# Minibinder mutants against a DUF3828 domain-containing protein from Desulfobacterales

Target sequence: MMKNLNRYSIMIPVILSLWALSLSPCQADDPDTVNVKFQEFVQEWVAKLQSSYLYTRDNPEIVEAKNQYIARYYHIDETSVQTDVKKSDGSSGIYTGVLQYNEYLFQSAGSTRQLAETGKFEPGPMRQMIEIFLYEKGSWVR

Starting binder sequence: RFRFRFERDEGRSREELEARVEEAARKFALRLLRSDSDKPSFISIAIDDDGSSVTLDFDPRGFALVDSRRKPL

All structures and changes in binding described here are computational predictions, not measurements.

## 1. A25G

With A25G, in the binder's first helix, the modelled interface improves over the starting design. A25 packs against target I132, whereas glycine, lacking the methyl group, only grazes it. The contacts do not explain the gain. This mutant becomes the reference.

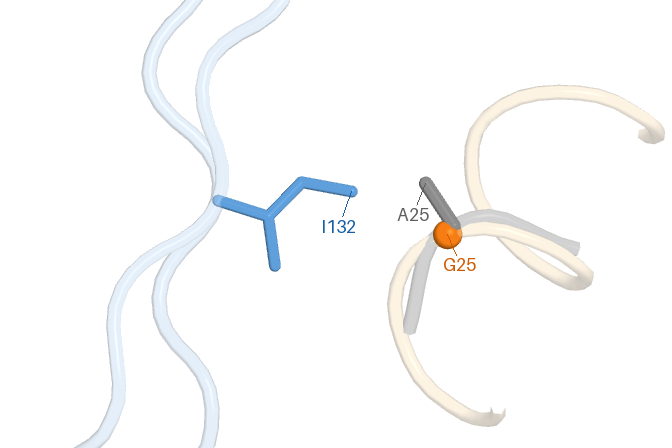
A25G beside target I132, with the old side chain gray, the new one orange and target residues blue. Throughout, dashed lines are the polar contacts of just the one model drawn; the text follows the consensus of the predictions, so the two can differ.

## 2. A46K

A46K, in the binder's second strand, makes predicted binding much weaker. Alanine lies against target R127 and M129, but the lysine mutant cannot be placed reliably. Repulsion between lysine and the positively charged R127 is a plausible cause.

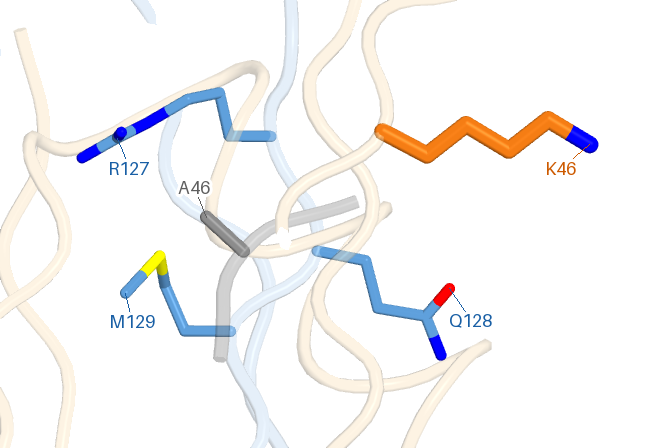
A46K laid onto the earlier design's pose, with target R127, Q128 and M129.

## 3. I43V and R70F

Combining I43V in the second strand with R70F in the C-terminal loop leaves predicted binding about the same. Valine keeps the backbone hydrogen bond to target I132. Phenylalanine packs against target L49, S52 and Y53, as arginine does, but gives up the hydrogen bonds to them and a salt bridge to target E103. Those polar contacts appear dispensable here. Neither mutation is retained.

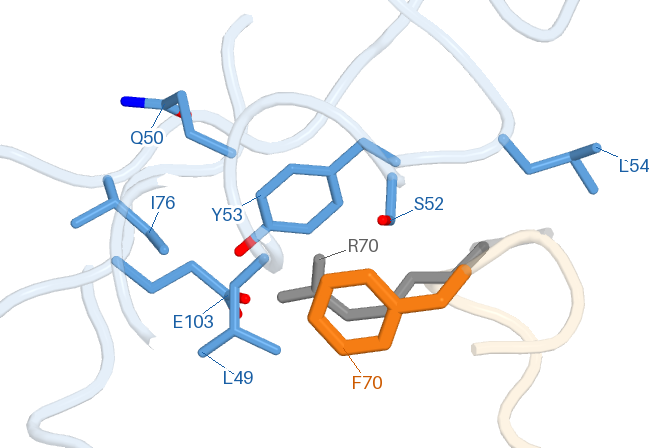
R70F with target residues including L49, S52, Y53 and E103.

## 4. R26W and I47F

The R26W/I47F mutant falls far behind in the prediction and has no dependable pose. In the reference, helix residue R26 forms a salt bridge with target D84 and hydrogen bonds to D84 and T96, while strand residue I47 pairs with the backbone of target Q128. Tryptophan cannot reproduce arginine's polar network, and either ring may crowd the interface.

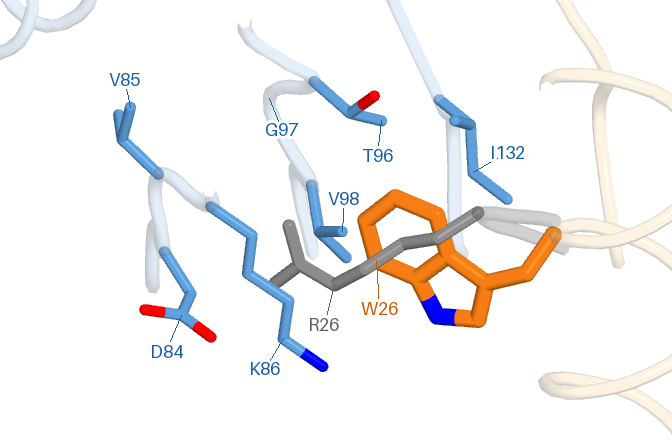
R26W with target residues including D84, K86, T96 and V98.

## 5. F28L, D49E and R70F

Together, F28L, D49E and R70F outperform the reference in silico. Helix position 28 has no persistent target contact with either side chain. In the loop after the second strand, E49 keeps aspartate's contacts with target M126 and adds a hydrogen bond to its backbone, perhaps through longer reach. F70 again trades polar contacts for packing alone, and binder I43 and I45 now rest against target I132. The individual contributions are unresolved, and all three mutations enter the reference.

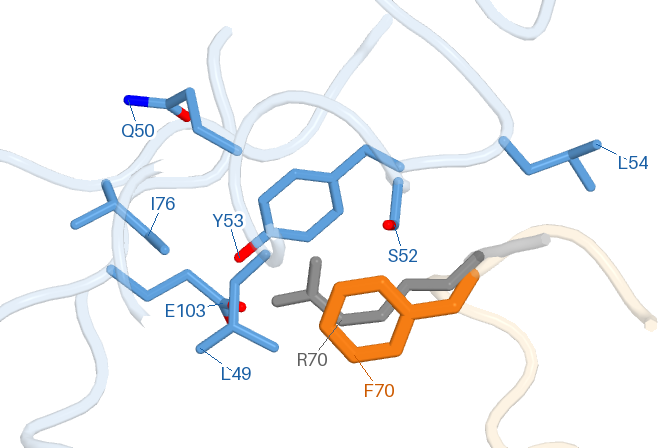
R70F with target residues including L49, S52, Y53 and L54.

## 6. F42L and D48L

The modelled interface deteriorates with F42L and D48L. In the second strand, F42 packs against target W45, E131 and F133, while the smaller leucine keeps only W45. Loop residue L48 gains packing on target R127, but a salt bridge between binder R34 and target E136 disappears. The lost contacts may outweigh the new ones, though neither mutation can be singled out.

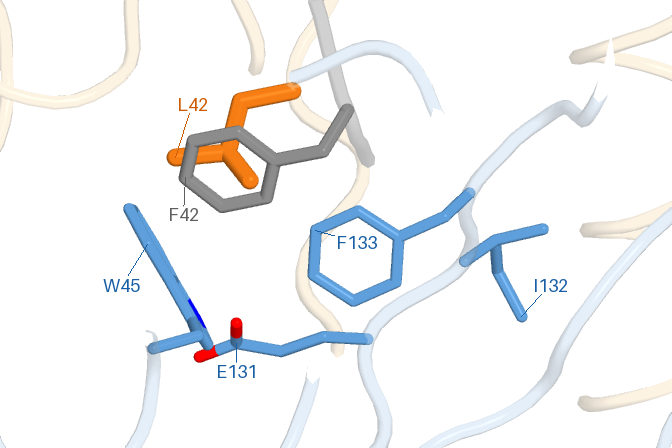
F42L with target W45, E131, I132 and F133.

## 7. L33M, F42V and I43G

L33M, F42V and I43G together come out roughly level with the reference in the prediction. On the helix, methionine extends leucine's packing from target L134 to I94 as well. On the strand, V42 exchanges the ring's packing for a backbone hydrogen bond with target R142, and G43 loses its contacts with target I132. Gains may offset losses, and the F42 ring is evidently not indispensable. The reference is unchanged.

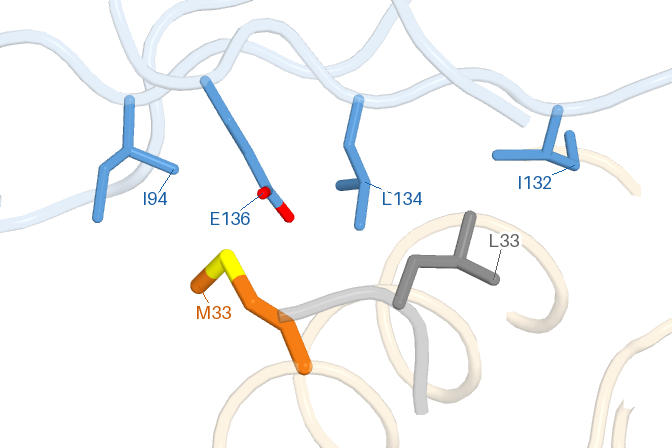
L33M with target I94, I132, L134 and E136.

## 8. A46E

A46E makes no appreciable difference to predicted binding. Glutamate preserves the strand's packing against target R127 and M129 and adds a salt bridge to R127. The negative charge is tolerated where lysine is not, but the cost of removing water from the charges may cancel the benefit. The reference keeps alanine.

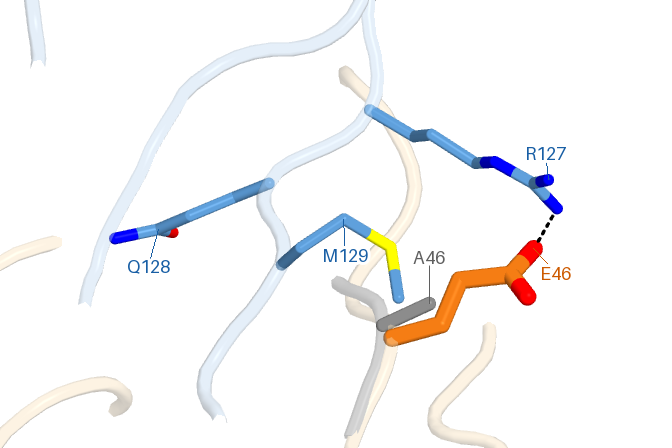
A46E with target R127, Q128 and M129.

## 9. E49F

The E49F mutant is a poorer predicted binder. The loop loses its hydrogen bonds and packing with target M126, and phenylalanine finds no lasting partner. Binder I43 and I45 also stop packing on target I132, which suggests that the acidic residue helps seat the neighboring strand.

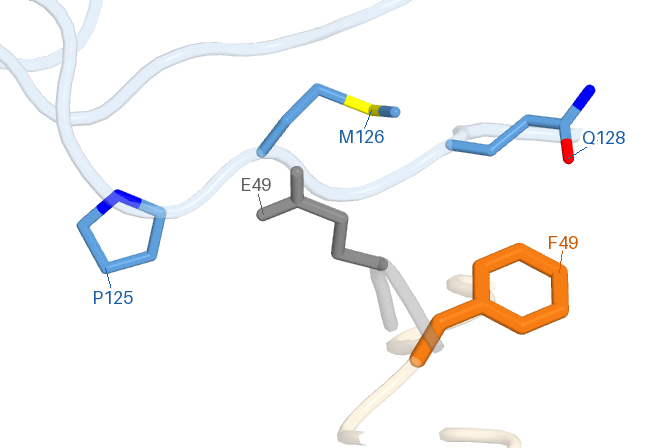
E49F with target P125, M126 and Q128.

## 10. L33H and A46E

Predicted binding is much stronger with L33H and A46E. Histidine retains leucine's packing on target L134 and adds a hydrogen bond to target E136, which loses its salt bridge with binder R34. Helix residues A29 and L30 also pack on L134, and E46 again pairs with target R127. Since A46E alone is neutral on the same reference, H33 probably drives the gain, though it may need E46. Both mutations are carried forward.

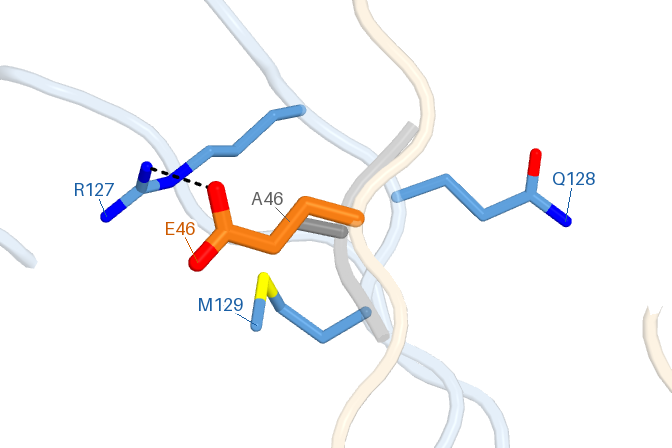
A46E with target R127, Q128 and M129.

## 11. S68D and K71R

S68D and K71R, both in the C-terminal loop, underperform by a wide margin in silico. In the reference, S68 just brushes target L54, while K71 bonds to the backbone of target S52 and packs on S52 and L54. The mutant's placement is uncertain. A charge near L54 or a bulkier tip at position 71 could unsettle the loop.

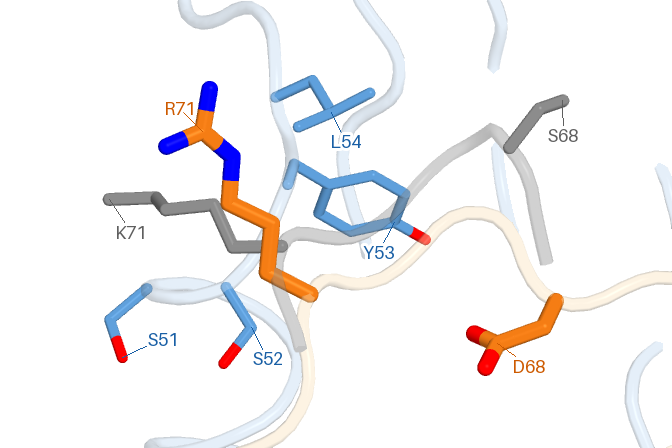
S68D and K71R with target S51, S52, Y53 and L54.

## 12. G25D and E49Q

With G25D and E49Q, the modelled interface deteriorates sharply. The binder adopts a different pose, in which helix residue D25 has no stable target contact and Q49 hydrogen-bonds to target Q128 instead of M126. Aspartate may be unwelcome beside the nonpolar target I132, and glutamine may not substitute for glutamate's charge; the two effects cannot be separated.

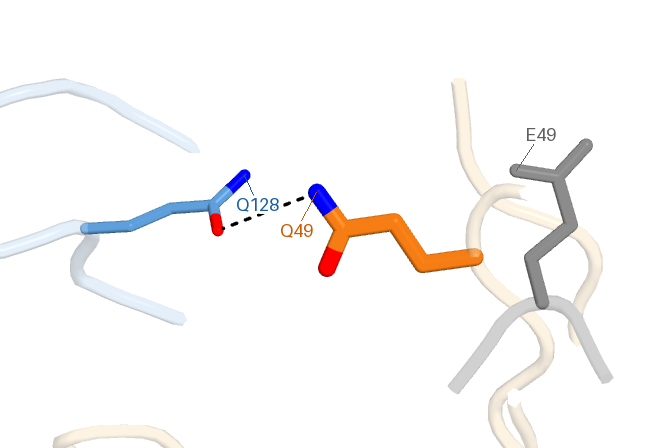
E49Q with target Q128, the old binder laid onto the new pose.

## 13. R34L, E49I and F70Y

The R34L/E49I/F70Y mutant is a far poorer predicted binder, with no reliable binding mode. R34 only skims target D89 and S91 in the reference, so the loop mutations are likelier causes. Isoleucine lacks the carboxylate that bonds to target M126, and tyrosine adds a hydroxyl to the ring seated against target L49, S52 and Y53.

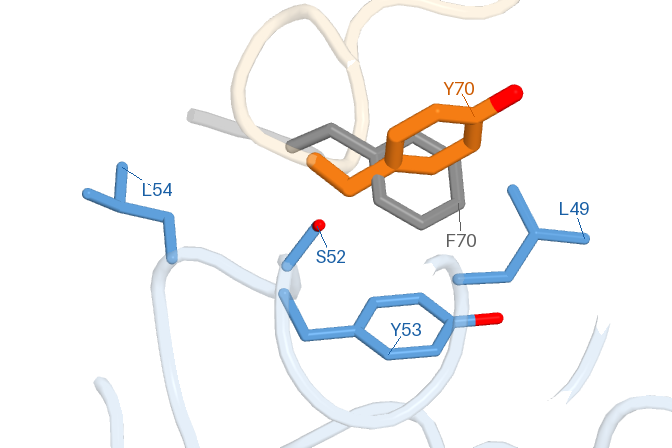
F70Y with target L49, S52, Y53 and L54.

## 14. R61M

R61M leaves the modelled interface essentially as good as before. Neither side chain at this loop position consistently contacts the target, which probably explains the indifference. Binder H33 gains packing on target E136, but the mutation is not kept.

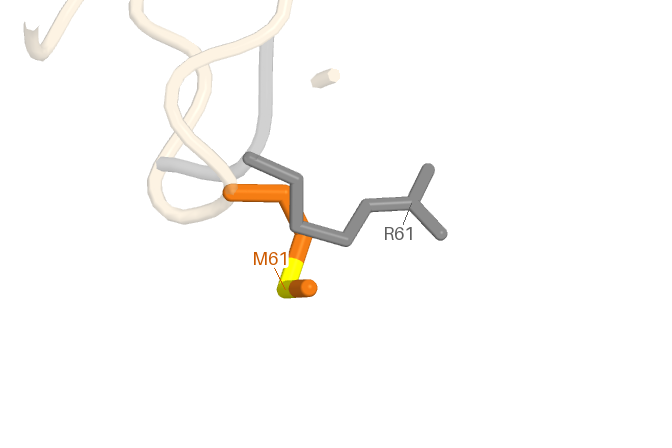
R61M, with no target residue close enough to be drawn.

## 15. E22D, L30T and F70E

Predicted binding is far weaker with E22D, L30T and F70E. On the helix, D22 gives up packing on target V98 and forms a salt bridge with target K86, but sits near the like-charged D84. T30 replaces leucine's packing on target S88, T96 and L134 with a hydrogen bond to S88. E70 makes only glancing contact with target S52 and L54. The new polar contacts apparently cannot repay the lost packing.

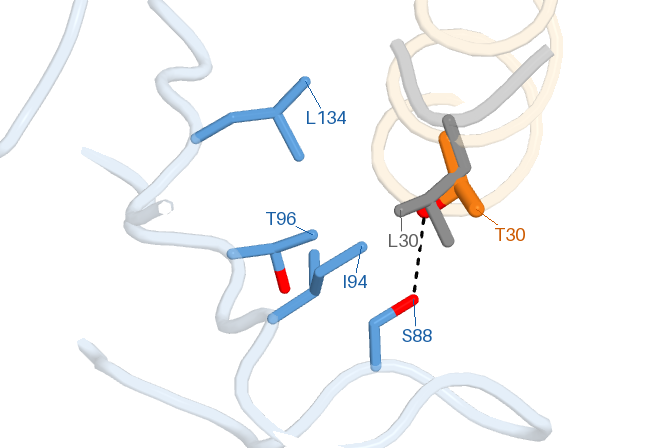
L30T with target S88, I94, T96 and L134.

## 16. R26H, L30T and S68W

R26H, L30T and S68W together come out well behind in the prediction, and the pose is unresolved. Histidine is probably too short to sustain arginine's bonds with target D84 and T96, threonine offers less nonpolar surface than L30, and tryptophan adds bulk near target L54. Any of these could contribute.

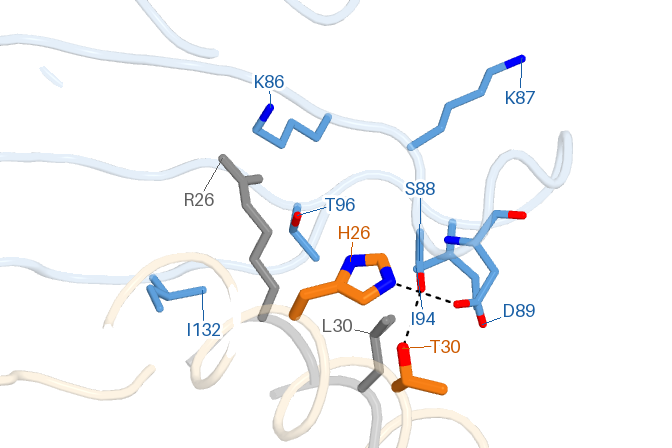
R26H and L30T with target residues including K86, S88, I94 and T96.

## 17. F70M

F70M alone greatly underperforms the reference in silico. The ring's seat against target L49, S52 and Y53 gives way to an uncertain pose. Hydrophobicity is evidently insufficient: the site may prefer a flat group, which phenylalanine and the starting arginine offer and flexible methionine does not.

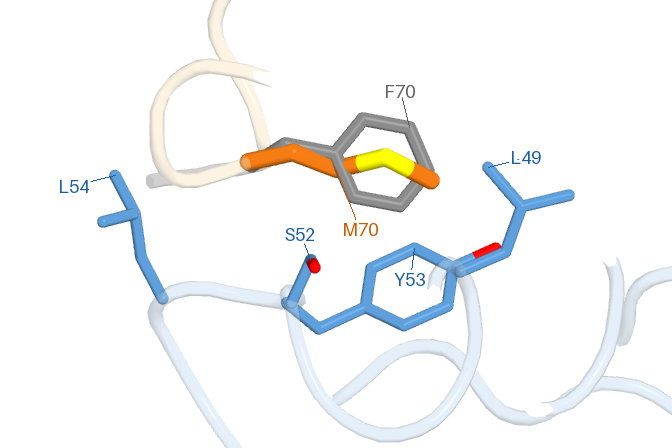
F70M with target L49, S52, Y53 and L54.

## 18. I45E

I45E severely weakens predicted binding, leaving no trustworthy pose. Binder I45 both pairs with the backbone of target I130 and packs against that residue. Glutamate would put a charge on this nonpolar surface, probably disrupting the middle of the paired strands.

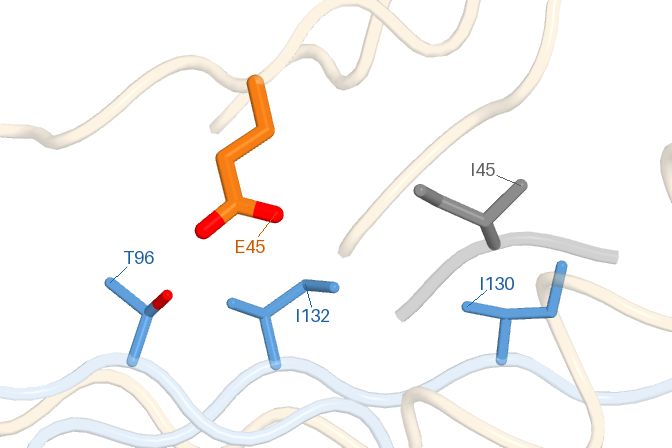
I45E laid onto the earlier design's pose, with target T96, I130 and I132.

## 19. R14L, V21H and F70R

The R14L/V21H/F70R mutant trails far behind in the prediction and cannot be positioned with confidence. On the helix, leucine cannot make R14's hydrogen bond to target Q128, and histidine brings a larger, polar group near target I130. R70 is accommodated in the starting design, so the helix mutations or the changed background may be responsible.

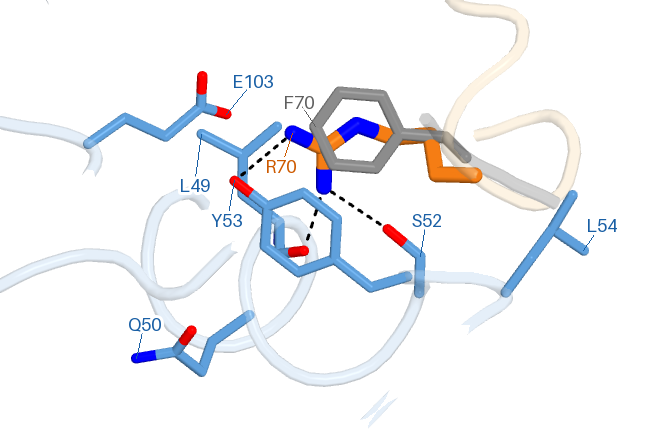
F70R with target residues including L49, S52, Y53 and E103.

## Final design and what the predictions favor

The best design is mutant 10, carrying A25G, F28L, L33H, A46E, D49E and R70F. It is a far better predicted binder than the starting design, and its interface is modelled with confidence.

Final binder sequence: RFRFRFERDEGRSREELEARVEEAGRKLALRLHRSDSDKPSFISIEIDEDGSSVTLDFDPRGFALVDSRFKPL

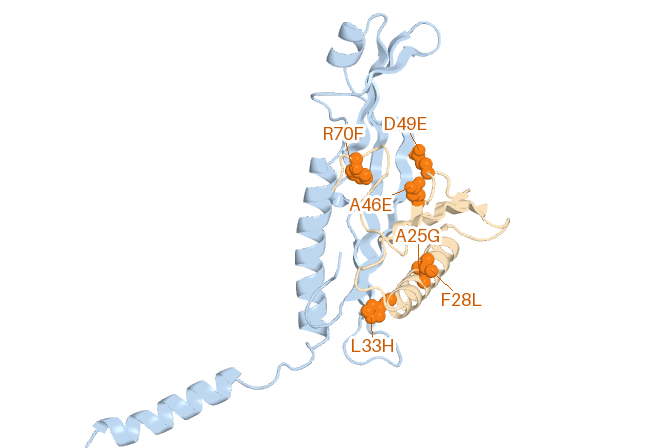
The final complex, with the target pale blue, the binder pale orange and side chains that differ from the start as orange spheres.

The predictions favor a binder strand that pairs through I43, I45 and I47 with the backbone of target I132, I130 and Q128. Position 45 suits a nonpolar side chain, position 46 alanine or glutamate opposite target R127, and position 49 an acidic residue, with glutamate bonding to target M126.

On the helix, they favor glycine at 25 and a histidine at 33 that packs on target L134 while bonding to E136. R26, engaging target D84 and T96, and L30, covering target T96 and L134, appear worth keeping, although they are replaced only alongside other mutations. In the C-terminal loop, R69 and K71 supply backbone bonds to target L54 and S52, and phenylalanine at 70 suits the surface of target L49, S52 and Y53.

The clearest substitutions to avoid are glutamate at 45, lysine at 46, phenylalanine at 49 and methionine at 70, each of which weakens predicted binding on its own.